User: The target is a pentapeptide repeat-containing protein from Oscillatoriales.

Target sequence: MEYIYLTSTELLERYKAGERNFAGIGLKRPSKAGILLKDVDLSGIDLSRANLIGIGLERINLNGAKLQGTWLYNSFLRDVNLSHANLSNANLRRCIWSGVDLSHALMNGTILFESTLRDANLAYTDFEQALLIRSTLRGAINIEHCRMWGAFVLHLFMPDGTVDEGPRFVNYPQCNEQLR

Starting nanobody, numbered sequentially: QVQLQESGGGLVQPGGSLRLSCAASGFTVRDSLMYWVRQAPEKGLEWVSTIDPDDDSTLYKDSVKGRFTVSRDNAKNTLYLQMNSLKPEDAAQYYCAKLERRRLRGTGYYRLTDYRGQGTQVTVSS

Here is the predicted structure of the unmutated complex.
Amino acid sequence: MEYIYLTSTELLERYKAGERNFAGIGLKRPSKAGILLKDVDLSGIDLSRANLIGIGLERINLNGAKLQGTWLYNSFLRDVNLSHANLSNANLRRCIWSGVDLSHALMNGTILFESTLRDANLAYTDFEQALLIRSTLRGAINIEHCRMWGAFVLHLFMPDGTVDEGPRFVNYPQCNEQLR
Amino acid sequence: QVQLQESGGGLVQPGGSLRLSCAASGFTVRDSLMYWVRQAPEKGLEWVSTIDPDDDSTLYKDSVKGRFTVSRDNAKNTLYLQMNSLKPEDAAQYYCAKLERRRLRGTGYYRLTDYRGQGTQVTVSS
């Protein structure tokens, strides 16, 4: 994929100036893993289809962000607010996320492959038709209000630590239903 | 139309090796999420291995890691499972599968289904 790349500084300066449409950009990351952005407000930003591979974020407000089809492969998110964000069809392969607020987020068709969503808030999160493969939801809260119909599950750690082995398609409407 | 045909099963002694093949038609193996599952008598369907089309990464059930290798030959549109150091607990009917994601027209929504072949039997004598 061909991207126009911005530094985190350039992105933040443009956002503070009122710009919201960053669809399809690439974000330059340092050669070392680490937190790229910390303690900033990016609510409502449009990063749909952006290349955010390997990004590190801590205490970022991404409330209502548009992240459809975004590449978040190998990303680190800690204590990030993604409530009401649209993550439909986003690529979350090998992500390590902790304490992320995903309440009311749209995650239809989102790809979790070898990923960690520990201690997430899943109130009214929409995982319908998502790929949930060898991933963990350990410690997640409010799962009883999320939707998972038609998601493909394979070796998924549920919030209580039990494992949904799969392979299977979810055939119940809410995430809190357990198979006996 | 999607078709998957497994082959290469057979009878082998403990410690032996087999290579399973999954010939595919109606789709491109390189572009598809492909996985191997197995079913032993008295057991449910058990996942074995997956190959991710996005970056060619491979995943294995812990009990087969280091002994089994999933791979593909894009020119032959074929998925393989190389099984070494076979144990009696590996005996099962082995299936290859393709996960399909279809975008529902006019919704931005995806529907997931899978396709599975008829399987090939692996028997490990004790």
């Amino acid at each position: 994929m061909e991207y126009i790349y911005l530094t985190s500084t350039e992105l933040l300066e443009r956002y503070k100036a009122g710009e919201r449409n960053f669809a399809g950009i690439g974000l330059k990351r340092p050669s070392k893993a680490g937190i790229l952005l910390k303690d900033v407000d990016l609510s409502g930003i449009d990063l749909s289809r952006a290349n955010l591979i390997g990004i590190g974020l801590e205490r970022i407000n991404l409330n209502g962000a548009k992240l459809q089809g975004t590449w978040l492969y190998n990303s680190f998110l800690r204590d990030v607010n993604l409530s009401h964000a649209n993550l439909s069809n986003a690529n979350l392969r090998r992500c390590i996320w902790s304490g992320v607020d995903l309440s009311h987020a749209l995650m239809n068709g989102t790809i979790l492959f070898e990923s960690t969503l520990r201690d997430a808030n899943l109130a009214y999160t929409d995982f319908e038709q998502a790929l949930l493969i060898r991933s963990t939801l350990r410690g997640a809260i409010n799962i009883e209000h999320c939707r998972m119909w038609g998601a493909f599950v394979l070796h998924l750690f549920m919030p209580d630590g039990t494992v949904d082995e799969g392979p299977r398609f979810v055939n119940y409407p809410q995430c809190n239903e357990q198979l006996r | 139309q999607v078709q998957l045909q497994e082959s290469g099963g057979g009878l082998v002694q403990p410690g032996g090796s087999l290579r399973l093949s999954c010939a595919a038609s109606g789709f491109t193996v390189r572009d598809s999420l492909m996985y191997w599952v197995r079913q032993a008598p008295e057991k449910g369907l058990e996942w074995v291995s997956t190959i991710d089309p996005d970056d060619d990464s491979t995943l294995y059930k812990d009990s087969v890691k280091g002994r089994f290798t999933v791979s593909r030959d894009n020119a032959k549109n074929t998925l393989y499972l190389q099984m070494n150091s076979l144990k009696p607990e590996d005996a099962a009917q082995y299936y290859c599968a393709k996960l399909e994601r279809r975008r529902l027209r006019g919704t931005g929504y995806y529907r997931l289904t899978d396709y599975r072949g008829q399987g090939t039997q692996v028997t490990v004598s004790s």

All structures and binding effects here are computed, not measured.

Would Thr50Met + Leu99Phe in the binder be a gain or a loss for binding?

Advisor: A predicted loss. In the parent, meaning the best design so far, Thr50 rests on target Phe113, and Leu99 on target Leu131, Phe152 and Phe169. Larger side chains may crowd these hydrophobic surfaces, but the mutant has no reliable pose to confirm it.

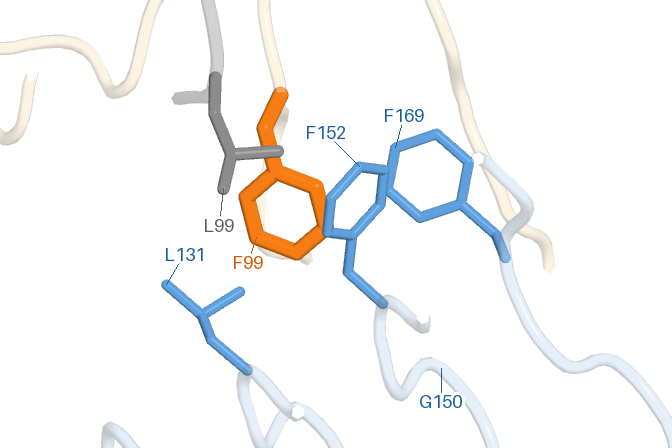
Leu99Phe, with the old side chain gray, the new one orange, and target Leu131, Phe152 and Phe169 blue. Each close-up shows one of several predicted models, with close polar atoms joined by dashes; the text follows the consensus of the predictions, so the two can differ.

User: How should Asp52Trp + Asp55Val rank against the parent?

Advisor: Level in the predictions, so the parent stays. These CDR2 changes remove salt bridges to target Arg93 and Arg94 and a hydrogen bond to target Tyr73, and some neighboring packing goes too. Trp52 lies against target Ile111 and Phe113, and binder Lys61 pairs with target Glu165, which may compensate.

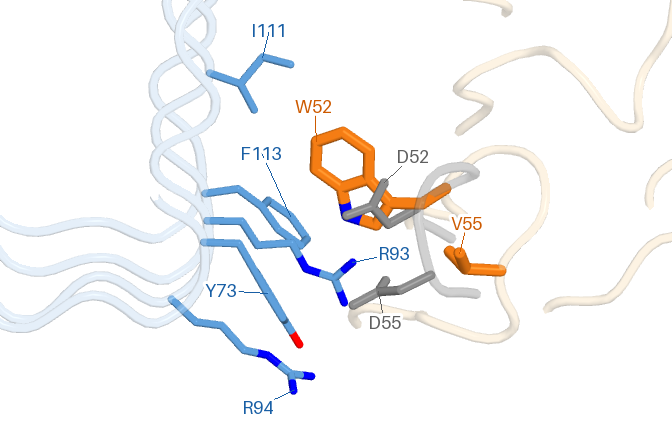
Asp52Trp + Asp55Val beside target Tyr73, Arg93, Arg94, Ile111 and Phe113.

User: Could Asp52Phe + Tyr110Arg boost affinity?

Advisor: No, predicted binding stays about level. Phe52 keeps contact with target Phe113 and trades the Arg93 salt bridge for packing against target Ile133, perhaps an even exchange. In CDR3, Tyr110 leans on target Asn89, whereas Arg110 only grazes target Gln129.

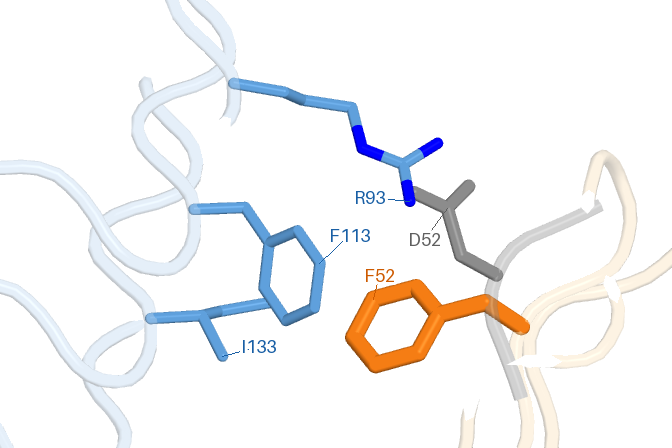
Asp52Phe with target Arg93, Phe113 and Ile133.

User: What is the expected effect of Leu99Asp + Leu112Tyr?

Advisor: It is expected to diminish binding. Both CDR3 leucines cover target Leu131, Phe152 and Phe169. The mutant cannot be placed confidently, but burying a charge on that hydrophobic patch is probably costly, and tyrosine may fit poorly.

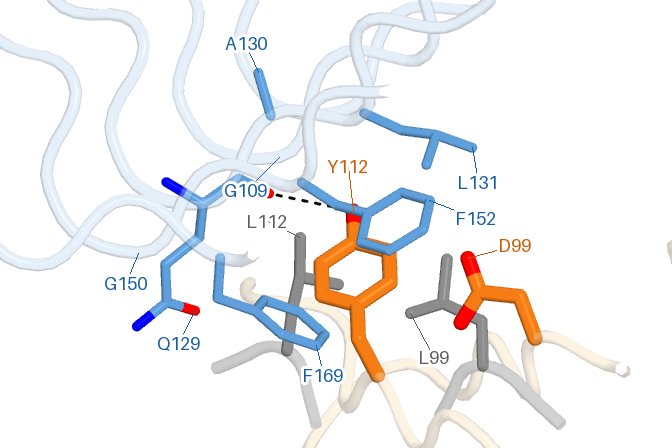
Leu99Asp + Leu112Tyr with target Gln129, Leu131, Phe152 and Phe169.

User: Does Leu59Glu + Leu112Arg make a weaker binder?

Advisor: Yes, weaker by prediction. Leu59 in CDR2 contacts target Phe113, Glu114 and Arg134, while Leu112 sits on the hydrophobic patch. Charged replacements may disrupt that packing, though their contacts are uncertain.

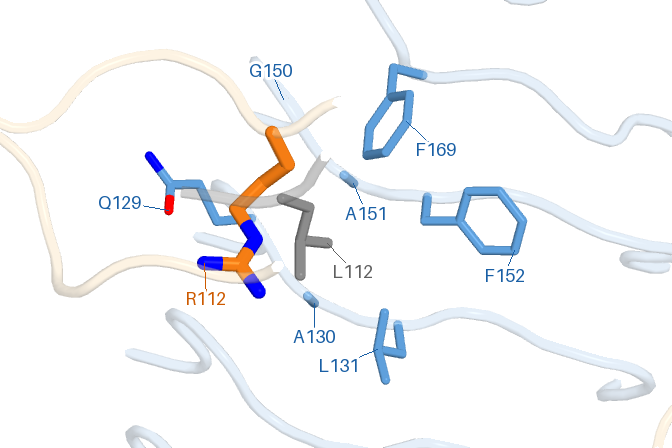
Leu112Arg near target Gln129, Leu131, Phe152 and Phe169.

User: Would Tyr35Arg + Asp52Gln be a gain or a loss?

Advisor: A computed loss. Tyr35 in CDR1 lies against target Phe152 and Pro167, a nonpolar surface that likely suits a ring better than a charge. Neutral Gln52 also cannot keep the salt bridge to target Arg93. No dependable pose emerges to check either explanation.

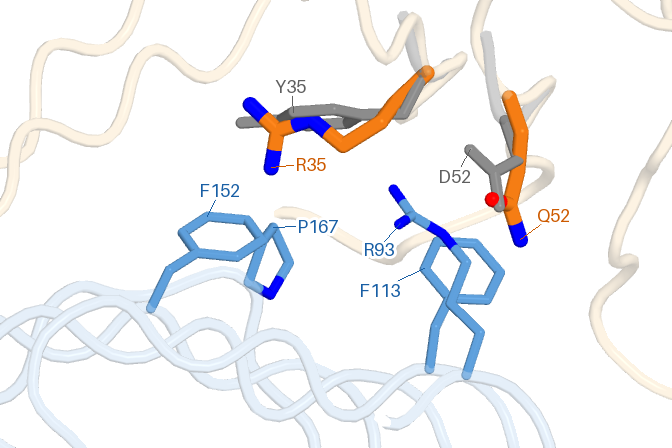
Tyr35Arg + Asp52Gln laid onto the parent's pose, with target Arg93, Phe113, Phe152 and Pro167.

User: Where does Asp54Gly + Leu112Arg rank?

Advisor: Below the parent in predicted binding, with its placement unresolved. Glycine removes the CDR2 side chain that pairs with target Arg93, and arginine again replaces a leucine on the hydrophobic patch. Either could be responsible.

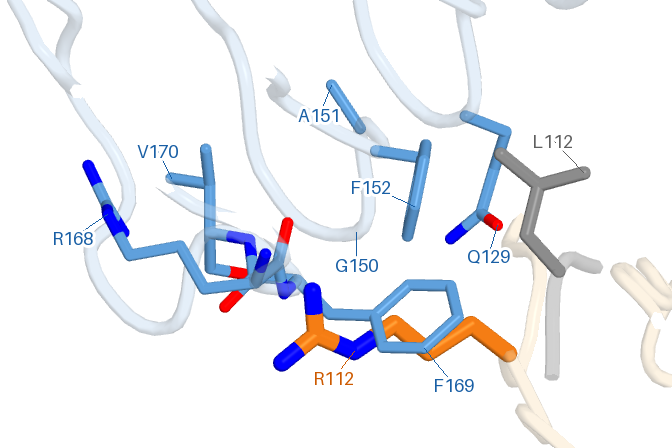
Leu112Arg laid onto the parent's pose, near target Gln129, Phe152, Arg168 and Phe169.

User: Could Arg101Leu + Asp114Val strengthen binding?

Advisor: No, it is predicted to reduce it. In CDR3, Arg101 hydrogen-bonds to target Asn89 and the Gly109 backbone while lying along target Ile111 and Leu131, and Asp114 touches target Phe169. Leucine cannot supply those hydrogen bonds, a plausible cost, although the mutant's geometry is uncertain.

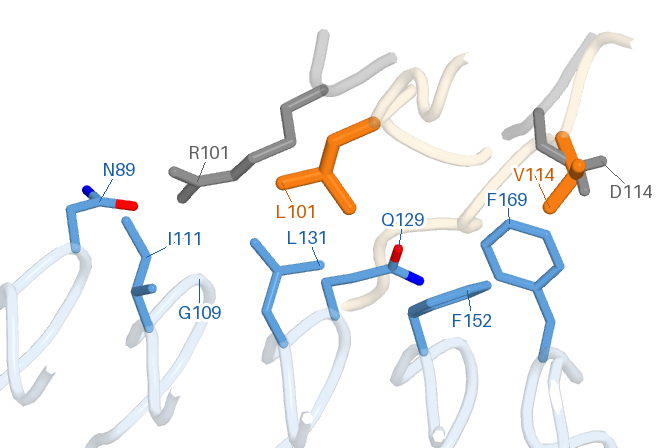
Arg101Leu + Asp114Val laid onto the parent's pose, with target Asn89, Gly109, Ile111, Leu131 and Phe169.

User: Briefly, what should Ser57Phe + Gly108Asn do to binding?

Advisor: It is expected to have little effect. Ser57 in CDR2 hydrogen-bonds to target Arg94, whereas Phe57 packs against target Arg93, Arg94 and Phe113. In CDR3, Asn108 turns a glancing contact with target Asn89 into packing and a backbone hydrogen bond. However, the binder shifts and loses contacts, including its Asp55 salt bridge to target Arg94, perhaps cancelling the gains.

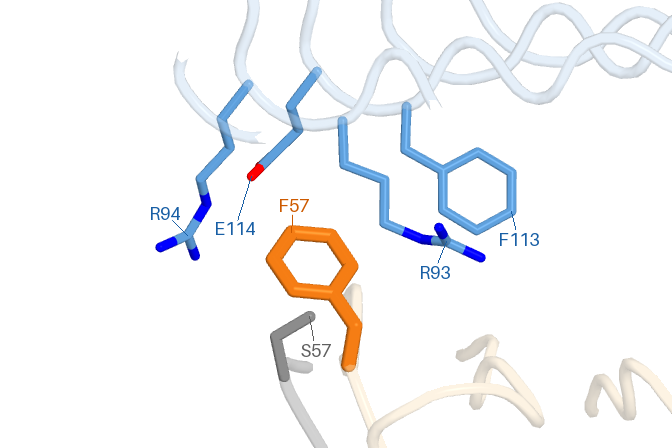
Ser57Phe with target Arg93, Arg94, Phe113 and Glu114.

User: Does Ser57Gly + Asp114Tyr weaken the binder?

Advisor: Yes, modelled binding is weaker. Gly57 lacks the hydroxyl that bonds to target Arg94, and Tyr114 may be too bulky beside target Phe169. Without a trustworthy pose, both reasons remain tentative.

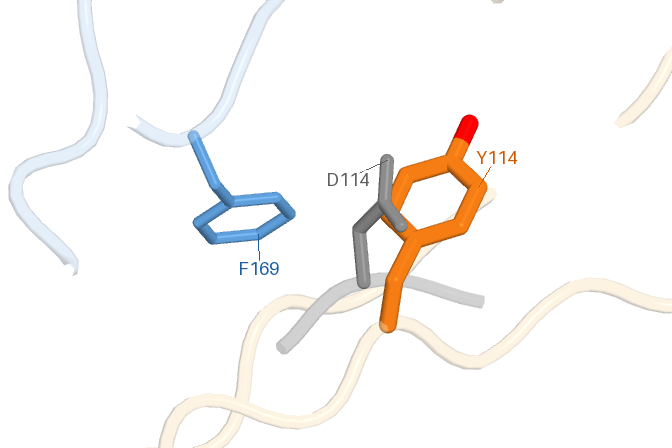
Asp114Tyr beside target Phe169.

User: Is Tyr35Trp + Leu99Met a gain or a loss?

Advisor: A predicted loss. Both parent residues meet target Phe152, and both replacements remain hydrophobic. Their contacts are unresolved, but the result suggests that this surface needs a matching shape as well as nonpolar chemistry.

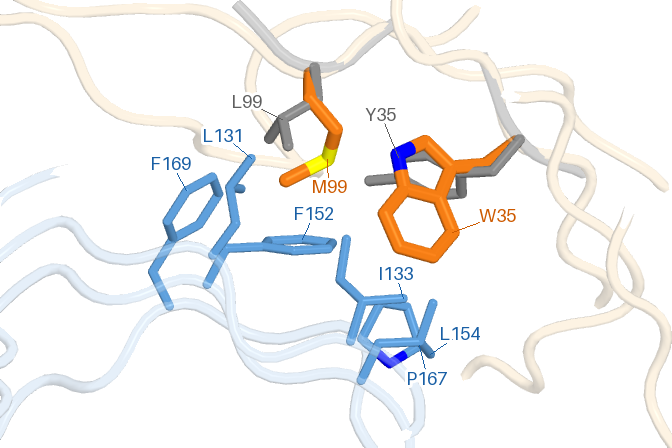
Tyr35Trp + Leu99Met laid onto the parent's pose, with target Leu131, Phe152, Pro167 and Phe169.

User: How should Asp55Glu + Ser57Thr be ranked?

Advisor: Above the parent in predicted binding, so it becomes the new parent. Glu55 preserves the hydrogen bond to target Tyr73 and the salt bridge to target Arg94. Thr57 still bonds to Arg94 and also reaches target Phe113, although binder Thr50 loses contact with that ring. Threonine's extra methyl group may add packing, but neither change is tested alone.

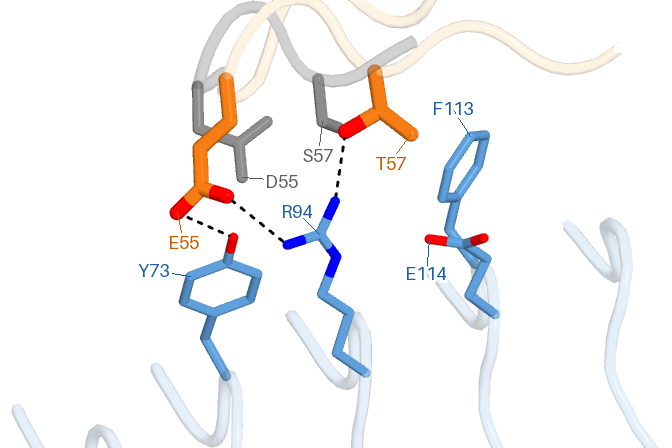
Asp55Glu + Ser57Thr with target Tyr73, Arg94, Phe113 and Glu114.

User: Could Glu55Lys + Gly108Asp boost affinity?

Advisor: No, predicted binding falls sharply, and no pose is convincing. Lysine puts a positive charge where Glu55 pairs with target Arg94, probably turning attraction into repulsion. Asp108 may also disturb the backbone hydrogen bond that Gly108 makes to target Asn89 in this parent.

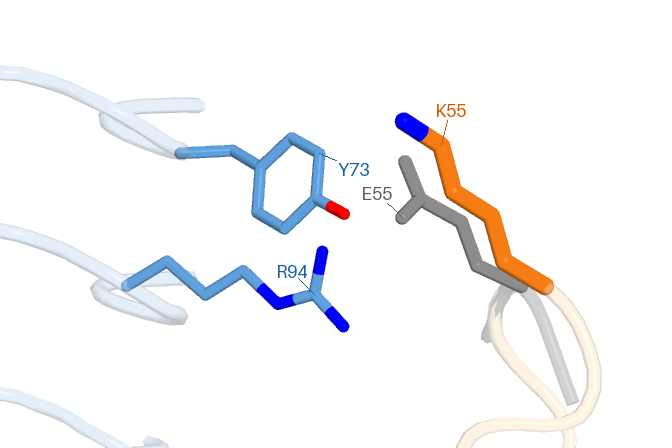
Glu55Lys laid onto the parent's pose, beside target Tyr73 and Arg94.

User: What effect is expected from Thr57Ile + Leu59Tyr?

Advisor: Diminished binding is expected. Thr57 engages target Arg94 and Phe113, whereas Ile57 makes no lasting contact. Tyr59 meets the same target residues as leucine, Phe113, Glu114 and Arg134, so its extra bulk seems to offer little in return.

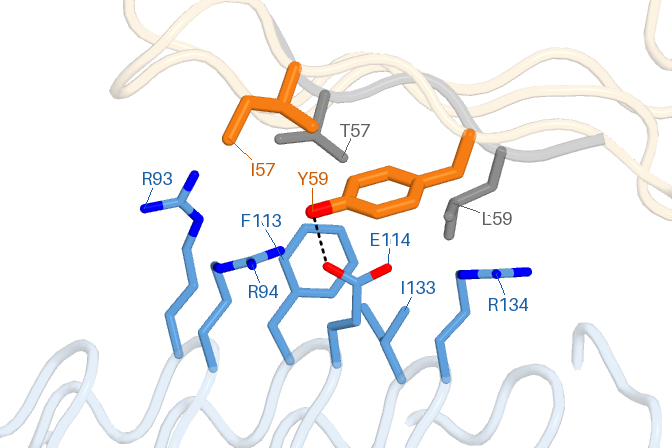
Thr57Ile + Leu59Tyr with target Arg94, Phe113, Glu114 and Arg134.

User: Does Leu59Val + Asp114Glu make a weaker binder?

Advisor: No, a stronger one by prediction, and both changes carry forward. Val59 keeps leucine's target partners, and Glu114 still touches target Phe169. Elsewhere, binder Trp47 gains packing against target Arg134, binder Thr50 returns to target Phe113, and binder Tyr110 hydrogen-bonds to target Asn89. The smaller valine may let its neighbors settle closer, though Glu114 could also contribute.

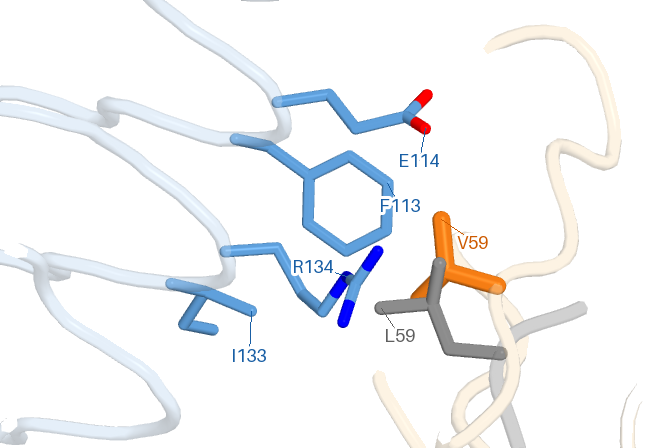
Leu59Val with target Phe113, Glu114, Ile133 and Arg134.

User: Would Leu112Ile + Thr113Ile be a gain or a loss?

Advisor: A computed loss, which the contacts do not readily explain. Ile112 retains the backbone hydrogen bond to target Gln129 and all of leucine's packing partners. Binder Thr113 only brushes target Phe169, and Ile113 has no consistent partner.

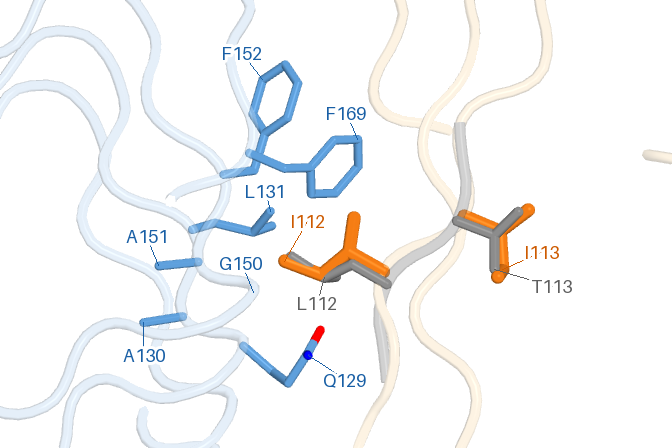
Leu112Ile + Thr113Ile with target Gln129, Leu131, Phe152 and Phe169.

User: How does Tyr109Arg + Glu114Asp rank against the parent?

Advisor: Above it in the predictions, making this the new parent. Tyr109 in CDR3 touches target Asn108 and Gln129 and hydrogen-bonds to target Glu128. Arg109 stays against Asn108 and forms salt bridges with target Asp126 and Glu128, a charge match that plausibly helps, though it is not isolated from the return to Asp114, which still meets target Phe169. Binder Leu99 and Tyr110 gain packing, while Thr57 loses its bond to target Arg94.

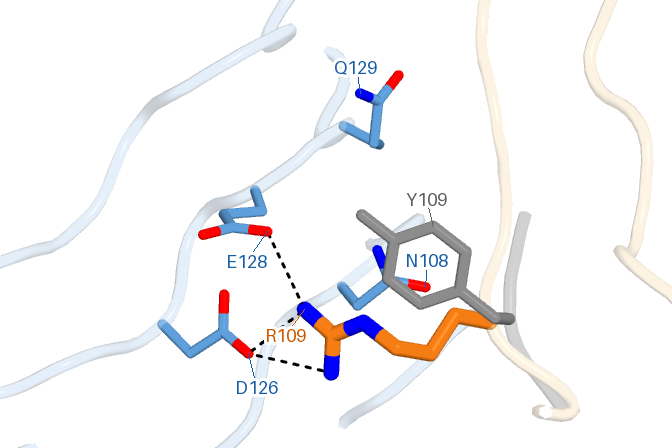
Tyr109Arg with target Asn108, Asp126, Glu128 and Gln129.

User: Could Arg101Ser + Leu112Arg improve binding?

Advisor: No, it is predicted to reduce it. Ser101 keeps none of arginine's contacts, probably because it is too short. Arg112 bonds to the backbone of target Gln129 and touches target Leu131 and Phe169, but leaves Phe152. Binder Tyr35 and Trp47 gain contacts, apparently too little to offset this, especially as Arg109 loses target Asp126 and Tyr110 loses its hydrogen bonds.

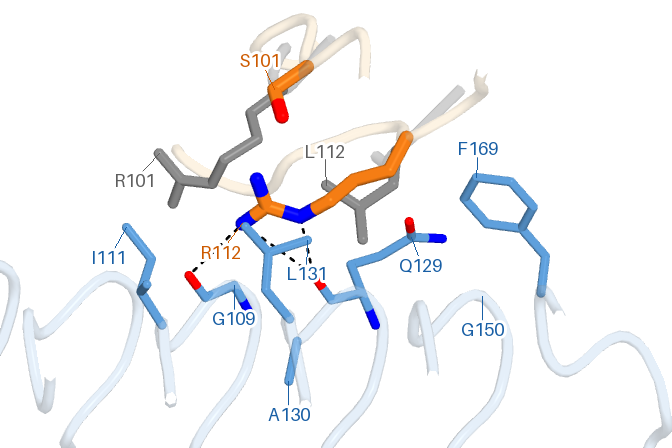
Arg101Ser + Leu112Arg with target Gly109, Ile111, Gln129, Leu131 and Phe169.

User: Which design ranks best overall?

Advisor: The one carrying Asp55Glu + Ser57Thr + Leu59Val + Tyr109Arg. Its predicted binding is far better than the starting nanobody's, and its interface is modelled with moderate confidence.

Final sequence: QVQLQESGGGLVQPGGSLRLSCAASGFTVRDSLMYWVRQAPEKGLEWVSTIDPDEDTTVYKDSVKGRFTVSRDNAKNTLYLQMNSLKPEDAAQYYCAKLERRRLRGTGRYRLTDYRGQGTQVTVSS

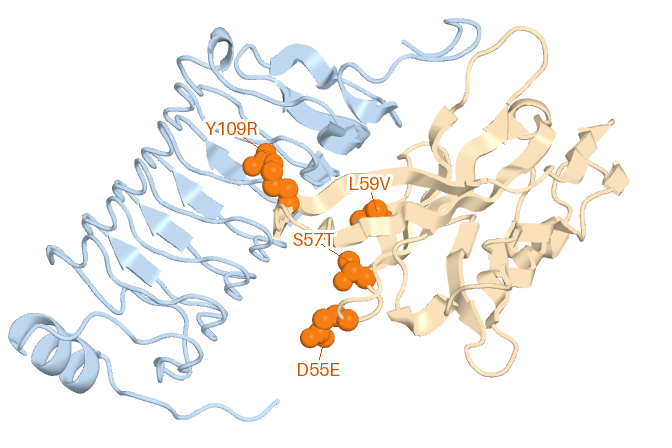
The final complex, with the target pale blue, the binder pale orange, and side chains that differ from the start as orange spheres.

User: What does this target want from a binder?

Advisor: The predictions favor a close hydrophobic fit over target Leu131, Phe152 and Phe169, supplied by binder Leu99 and Leu112, with Tyr35 also on Phe152. Nearby, they favor long, basic side chains: binder Arg101 bonding to target Asn89 and Gly109, and Arg109 facing target Asp126 and Glu128.

In CDR2, they favor compact Thr57 and Val59 around target Phe113, with acidic residues near target Arg93 and Arg94. Those salt bridges look negotiable, since mutants with an aromatic residue at binder position 52 rank level, and Glu55 is not among the final design's steady contacts.

Because the changes come in pairs, individual contributions remain inferences. With that limit, the predictions favor avoiding charge or altered shape at binder positions 35, 99 and 112, shorter side chains at 101, and a positive charge at 55.